Side-chain substitutions in a minibinder against an ABM domain-containing protein

The target was an ABM domain-containing protein from Actinomycetes, or possibly one domain of it: MSDQNDVTDAQQRATELWTTTQPGVPLFMNVTLTIQPERREEFLTVLREVLPAARAEPNCSYLHVGQSMTDPDVFVLSEGWHDLAEYRDVVLPKPYFQTYLKISESTYARPRIVVPLTSVEPM

The starting binder was a helical miniprotein of 63 residues: MKLTEEELYELYRDFRRFFFDITMAAAFSGAGSEAREFYEENEEFLWAIWQRLQKALEEKEKQ

The predicted pose of the binder on its target:
Amino acid sequence: MSDQNDVTDAQQRATELWTTTQPGVPLFMNVTLTIQPERREEFLTVLREVLPAARAEPNCSYLHVGQSMTDPDVFVLSEGWHDLAEYRDVVLPKPYFQTYLKISESTYARPRIVVPLTSVEPM
Amino acid sequence: MKLTEEELYELYRDFRRFFFDITMAAAFSGAGSEAREFYEENEEFLWAIWQRLQKALEEKEKQ
């Protein structure tokens, strides 16, 4: 296999995935957050405040959050957004969302883990 | 060099966007891809910078 093909494929993937400008590309993902134990209540406070507003976004398809049954500092967000580019460029920058992110991210014990998903059911 | 609170927040905001974008780019890439390998090799370094920025902003906001 030529080295040129490998470089071109990597450039295309990096350019096309998260950075798409194509409208109507859905975003489905699970996000695992691990929270510093001493800041868990602070995290839950801002999380509970943001959820109704985030769910009310026209772009939000679903937004569910659960706490691990075995690790009280671990939370999994299950998120669906109708338009990835709009989520990235319009929803995330909104003041209420940025206020949540600033506080929430300060409570993390480690980097978020993101698993992007596609549906196994016919759409 | 002394950064104002606003200048520090702008640096924090820009680094947050950069770190988030790299995280997402790696997540959307296949195993063994260049994007994922770059993230995995640099995650601890990026995390350390991020924590330093967060702490610096918190300390500035208390002043």

The site combined nonpolar target residues, including W18, L92, Y108, P111, V114 and P116, with charged ones, including R39, K102, E105 and R112. Two binder helices lay against it. Each candidate was made by substitution in the baseline, the best binder up to that point. All structures and outcomes here were computed, and none was checked by experiment.

1. The first candidate combined F20L, D21V, W50K and E58N. In the binder's first helix, F20 had touched target W18, L92 and R112, and D21 had hydrogen-bonded to W18; in the second, W50 had touched target E105, and E58 had paired with target R39. As a result of these substitutions, predicted affinity was lost. No reliable complex emerged, so the cause remained unclear.

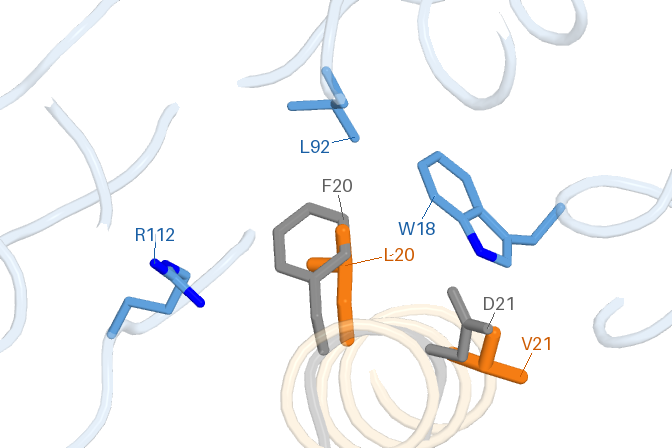
F20L and D21V near target W18, L92 and R112, with old side chains gray, new ones orange and target residues blue. Dashes in these pictures mark polar contacts in a single prediction; only those that persist from model to model count as bonds in the text.

2. F20W enlarged the ring beside target W18 and L92, while L57K replaced a second-helix leucine resting on target K102. The variant showed much poorer predicted binding. Its placement was uncertain, though crowding by tryptophan or repulsion between the lysines was plausible.

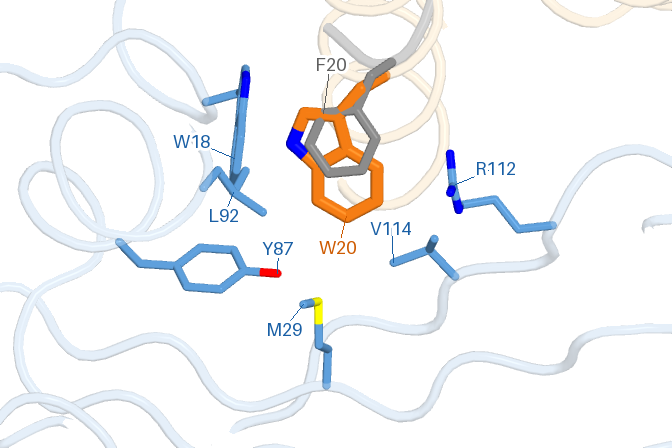
F20W overlaid on the earlier pose, among target W18, M29, Y87, L92, R112 and V114.

3. D21S shortened the hydrogen-bond partner of target W18, and A27I enlarged a first-helix alanine lying against target V114 and P116. With both made, recognition was predicted to deteriorate sharply. The binder could not be positioned reliably; isoleucine may have been too bulky for the space.

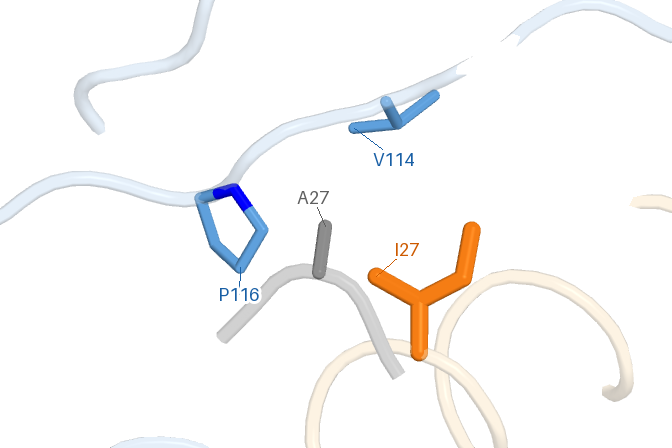
A27I beside target V114 and P116.

4. F20R put a charge where phenylalanine had touched target W18, L92 and R112, and Q54M replaced a second-helix glutamine hydrogen-bonded to the backbone of target E105. In this binder, the pair reduced predicted binding. M54 touched target S106, and binder R16 gained a hydrogen bond to target Q98. R20 kept target L92 but lost W18 and lay near R112, suggesting that packing had been traded for repulsion.

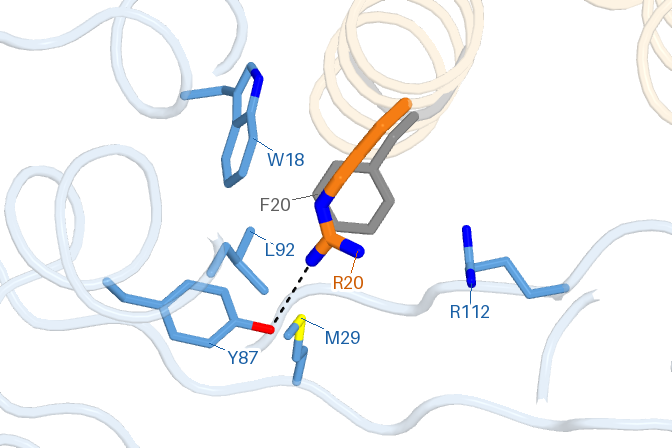
F20R among target W18, L92 and R112.

5. R16Q replaced a first-helix arginine that had touched target L101 and formed a salt bridge with E105, while D21P replaced the aspartate bonded to target W18. As a result, much predicted affinity was lost. No dependable arrangement was found, possibly because proline, which lacks a backbone hydrogen-bond donor, disturbed the helix.

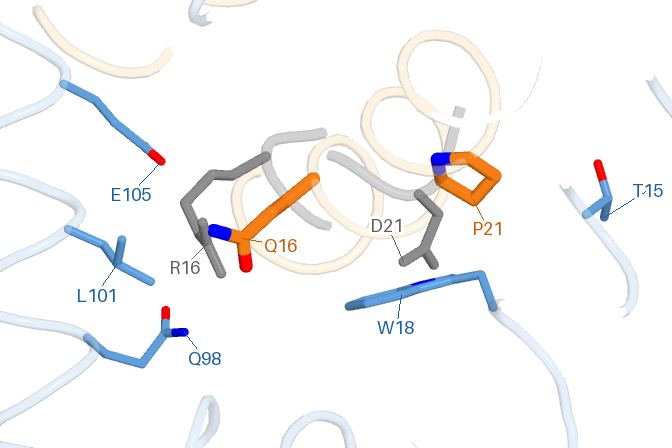
R16Q and D21P near target W18, L101 and E105.

6. T23E changed a first-helix threonine that had grazed target R112 and V114, and W47F shrank a second-helix ring lying on the target loop from Y108 to P111. The variant showed better predicted binding and became the baseline. E23 formed a salt bridge with target R112, while F47 kept the loop contacts. The new charge pair probably outweighed some packing lost elsewhere, although neither substitution was tested alone.

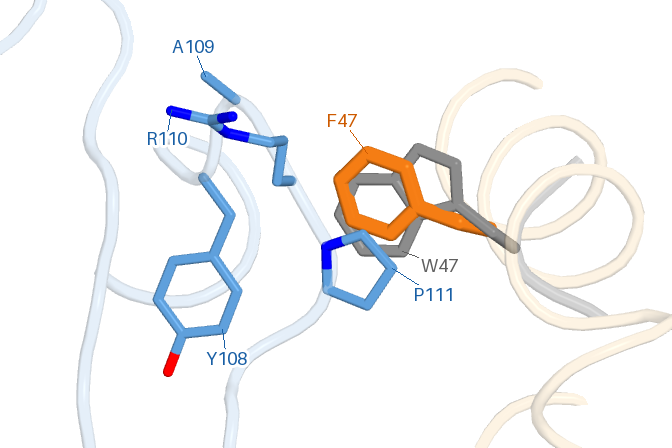
W47F against target Y108, A109, R110 and P111.

7. Y12F removed the hydroxyl from a first-helix tyrosine just reaching target K102, and F47L removed the ring on the target's Y108 to P111 loop. With these made, recognition was expected to deteriorate greatly. The complex was uncertain, but the loop may have needed a broad aromatic face.

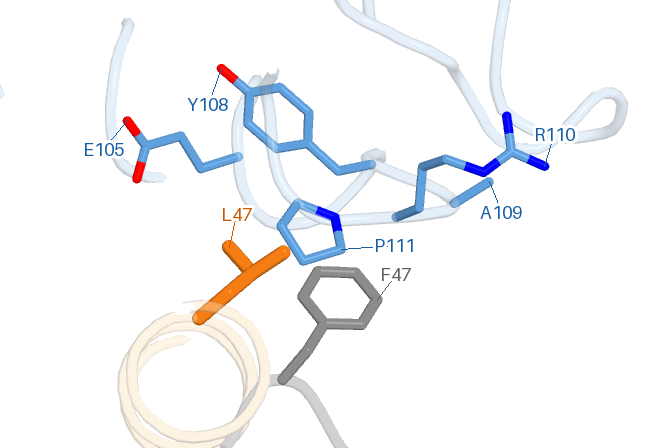
F47L near target E105 and the loop from Y108 to P111.

8. R16Y replaced the salt-bridge partner of target E105, and A27L enlarged the alanine on target V114. In this binder, the pair greatly reduced predicted binding. Contacts could not be assigned, but the result echoed candidate 3 in suggesting little room at position 27.

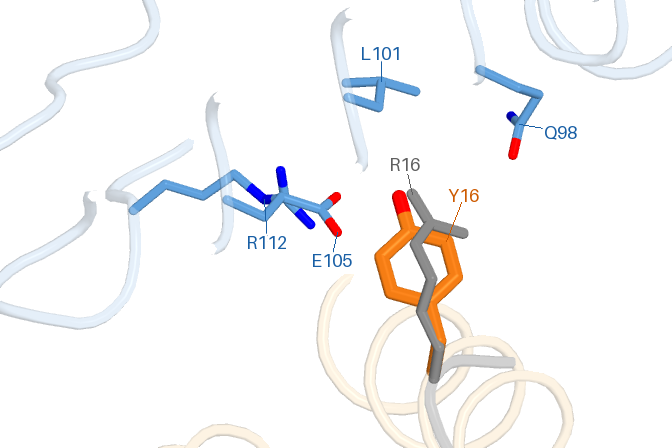
R16Y overlaid on the earlier pose, near target Q98, L101, E105 and R112.

9. Y12W, F20Y, F28V and E58Y came together. Y12 had brushed target K102, F20 had touched target W18 and L92, and E58 had paired with target R39. F28, ending the first helix, had nestled among target L17, W18, L27 and P116. As a result of the substitutions, predicted affinity fell steeply. No trustworthy placement emerged; valine may have underfilled the nonpolar patch, though any of the changes could have contributed.

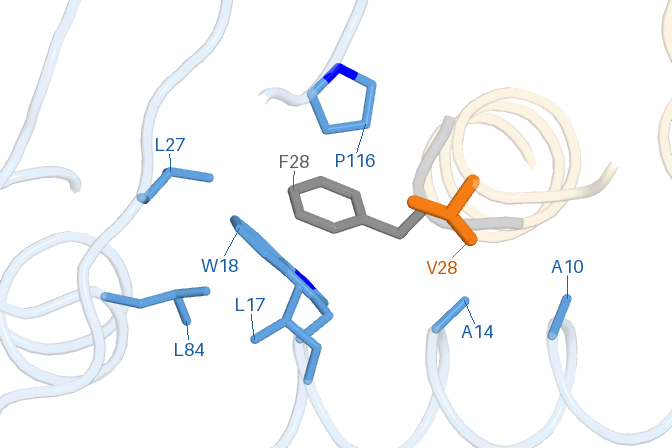
F28V among target L17, W18, L27, L84 and P116.

10. A25K in the first helix and K55R in the second changed residues with no consistent target contact. The variant showed better predicted binding and became the baseline. K25 reached target T19, while binder F20 and E43 regained contact with target R112 and P111, respectively. This extra packing may have offset the approach of R55 to the positive target R39.

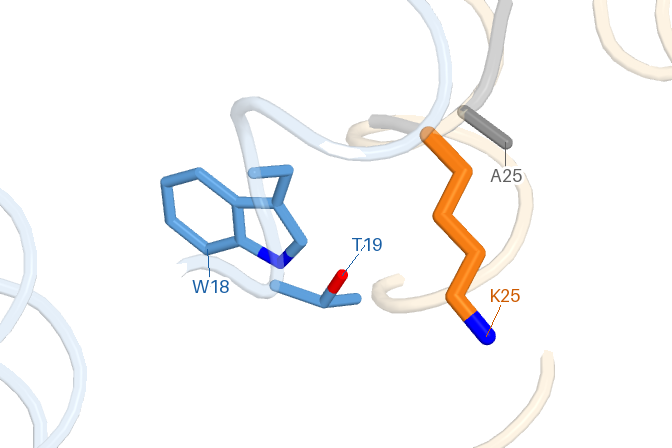
A25K beside target W18 and T19.

11. Y9E changed a first-helix residue without a regular partner, and F28Y added a hydroxyl to the ring among target L17, W18, L27 and P116. With both made, recognition was predicted to deteriorate severely. E9 stayed unengaged, Y28 exchanged target L27 for A14, and binder Q54 lost its hydrogen bond to the target backbone. These modest shifts did not explain so large a loss.

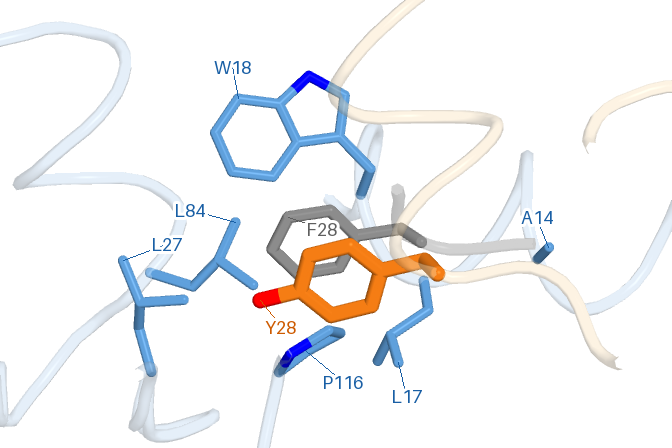
F28Y among target A14, L17, W18, L27 and P116.

12. F20Q replaced the ring on target W18, L92 and R112, while E58R reversed the charge of a glutamate bonded to target R39 and S106. In this binder, the pair reduced predicted binding. Q20 hydrogen-bonded to target E105 but gave up the packing, and R58 faced target R39. Lost nonpolar contact and charge repulsion were both likely costs.

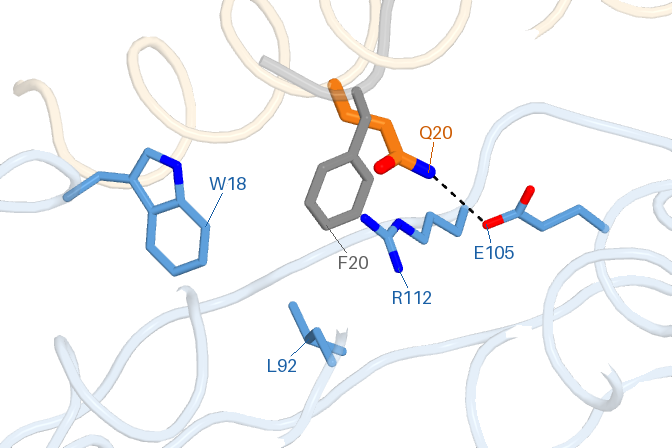
F20Q near target W18, L92, E105 and R112.

13. R16S, F20M, D21T and F28Y all altered the first helix. R16 had paired with target E105 while lying near target R112; the other three had bordered target W18, with F20 also touching target L92 and R112. As a result of the substitutions, predicted affinity was gained, and all four entered the baseline. M20 kept target W18 and L92, T21 grazed W18, and Y28 touched target L17, W18 and P116. S16 only brushed target E105, which now hydrogen-bonded to binder Y12, while binder Y9 and A27 reached target K102 and P116, respectively. Relief of repulsion near target R112 may have helped. F28Y was evidently tolerable here, which cast suspicion on Y9E in candidate 11.

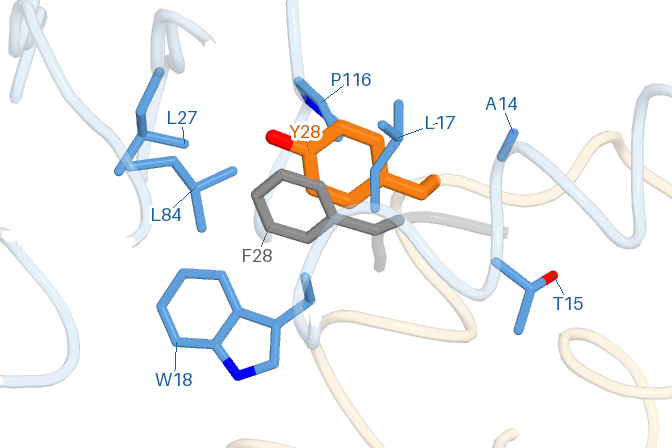
F28Y beside target A14, T15, L17, W18 and P116.

14. S33Q and A35V changed noncontacting residues in the binder's loop and second helix. R55K and E58R accompanied them, replacing residues near target R39 that had both hydrogen-bonded to target S106. The variant showed much poorer predicted binding. Q33, V35 and K55 made no lasting contact, and binder Y28 lost target W18. R58 turned the salt bridge with target R39 into a meeting of like charges, a probable contributor.

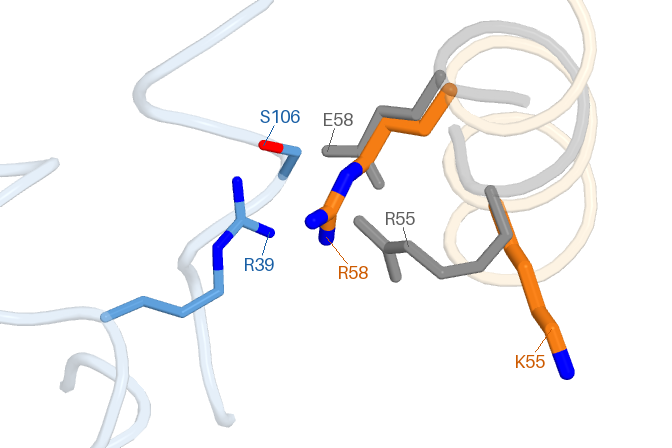
E58R and R55K near target R39 and S106.

15. In the second helix, E43V replaced a glutamate on target P111, and Q54L replaced the glutamine that had touched target S106 and bonded to the backbone of E105. With both made, recognition was predicted to improve, and the pair joined the baseline. V43 kept target P111, L54 lay across target K102, E105 and S106, and binder Q51 took over the backbone bond, although binder R55 lost its bond to S106. Nonpolar side chains probably suited the proline ring and the carbon portions of these polar residues.

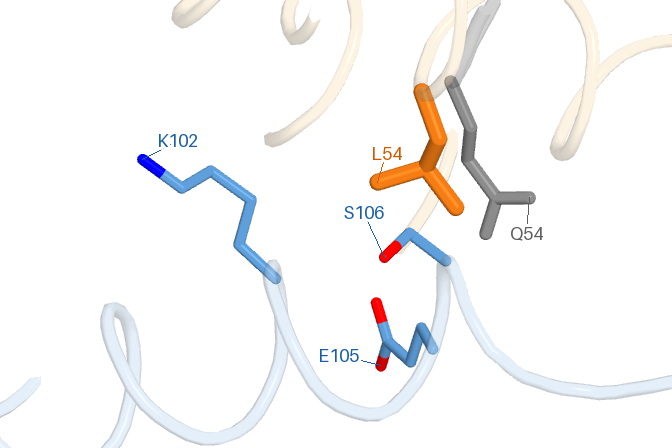
Q54L against target K102, E105 and S106.

16. S29K, L54M, E58L and E61K were combined. S29, in the binder's loop, had grazed target T15; L54 had covered target K102, E105 and S106; and E58 and E61 had paired with target R39 and K102, respectively. In this binder, the set greatly reduced predicted binding. K29 touched target T15, but both salt bridges vanished. Target K102 now faced the positive K61 and lost its packing with binder positions 9, 54 and 57, suggesting that the glutamates had helped anchor this end of the interface.

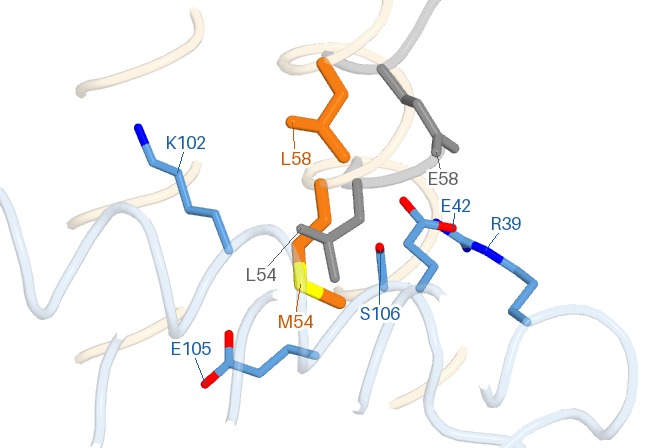
L54M and E58L near target R39, E42, K102, E105 and S106.

17. R13E and K25R changed first-helix residues in light contact with target Q98 and T19, respectively. As a result, predicted affinity was neither appreciably gained nor lost, and the baseline stood. E13 still skimmed target Q98, while R25 touched target T15 and formed a salt bridge with E16. Any benefit may have been offset by binder Y28 losing target W18.

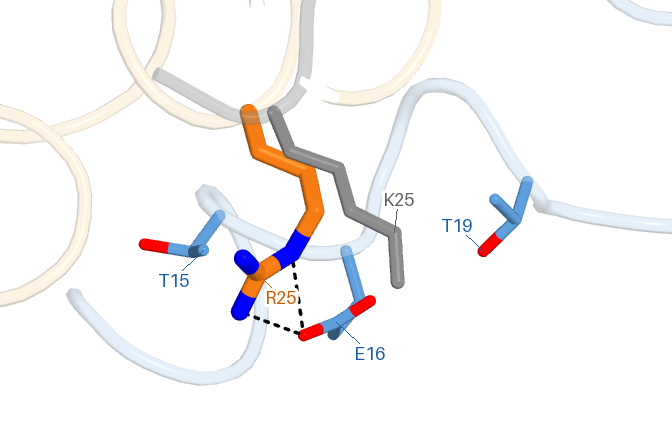
K25R near target T15, E16 and T19.

The best design was candidate 15, predicted to bind far better than the start and modelled with a confident interface. It carried R16S, F20M, D21T, T23E, A25K, F28Y, E43V, W47F, Q54L and K55R.

Its sequence was: MKLTEEELYELYRDFSRFFMTIEMKAAYSGAGSEAREFYEENVEFLFAIWQRLLRALEEKEKQ

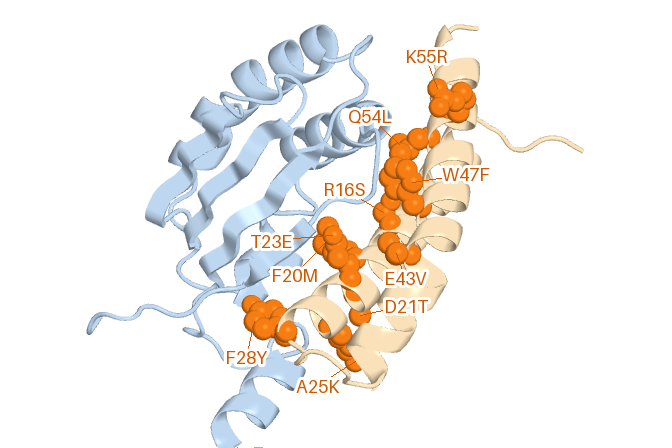
The final complex, with the target pale blue, the binder pale orange and side chains differing from the start as orange spheres.

Because substitutions always came in groups, the preferences of single positions remained inferences. On the binder's first helix, the predictions favored nonpolar cover for target W18 and its neighbors: methionine or phenylalanine at 20, methionine at 24 and an aromatic ring at 28. They also favored a small alanine at 27 against target V114 and P116, glutamate at 23 opposite target R112, and tyrosines at 9 and 12 beside target Q98, K102 and E105. On the second helix, they favored valine at 43 and an aromatic ring at 47 on the target's Y108 to P111 loop, with W50, L54 and L57 along the target helix bearing K102 and E105. Glutamates at 58 and 61 complemented target R39 and K102. The predictions argued against arginine, glutamine or larger rings at 20, proline at 21, bulk at 27, loss of the rings at 9, 28 or 47, and replacement of the acids at 58 and 61.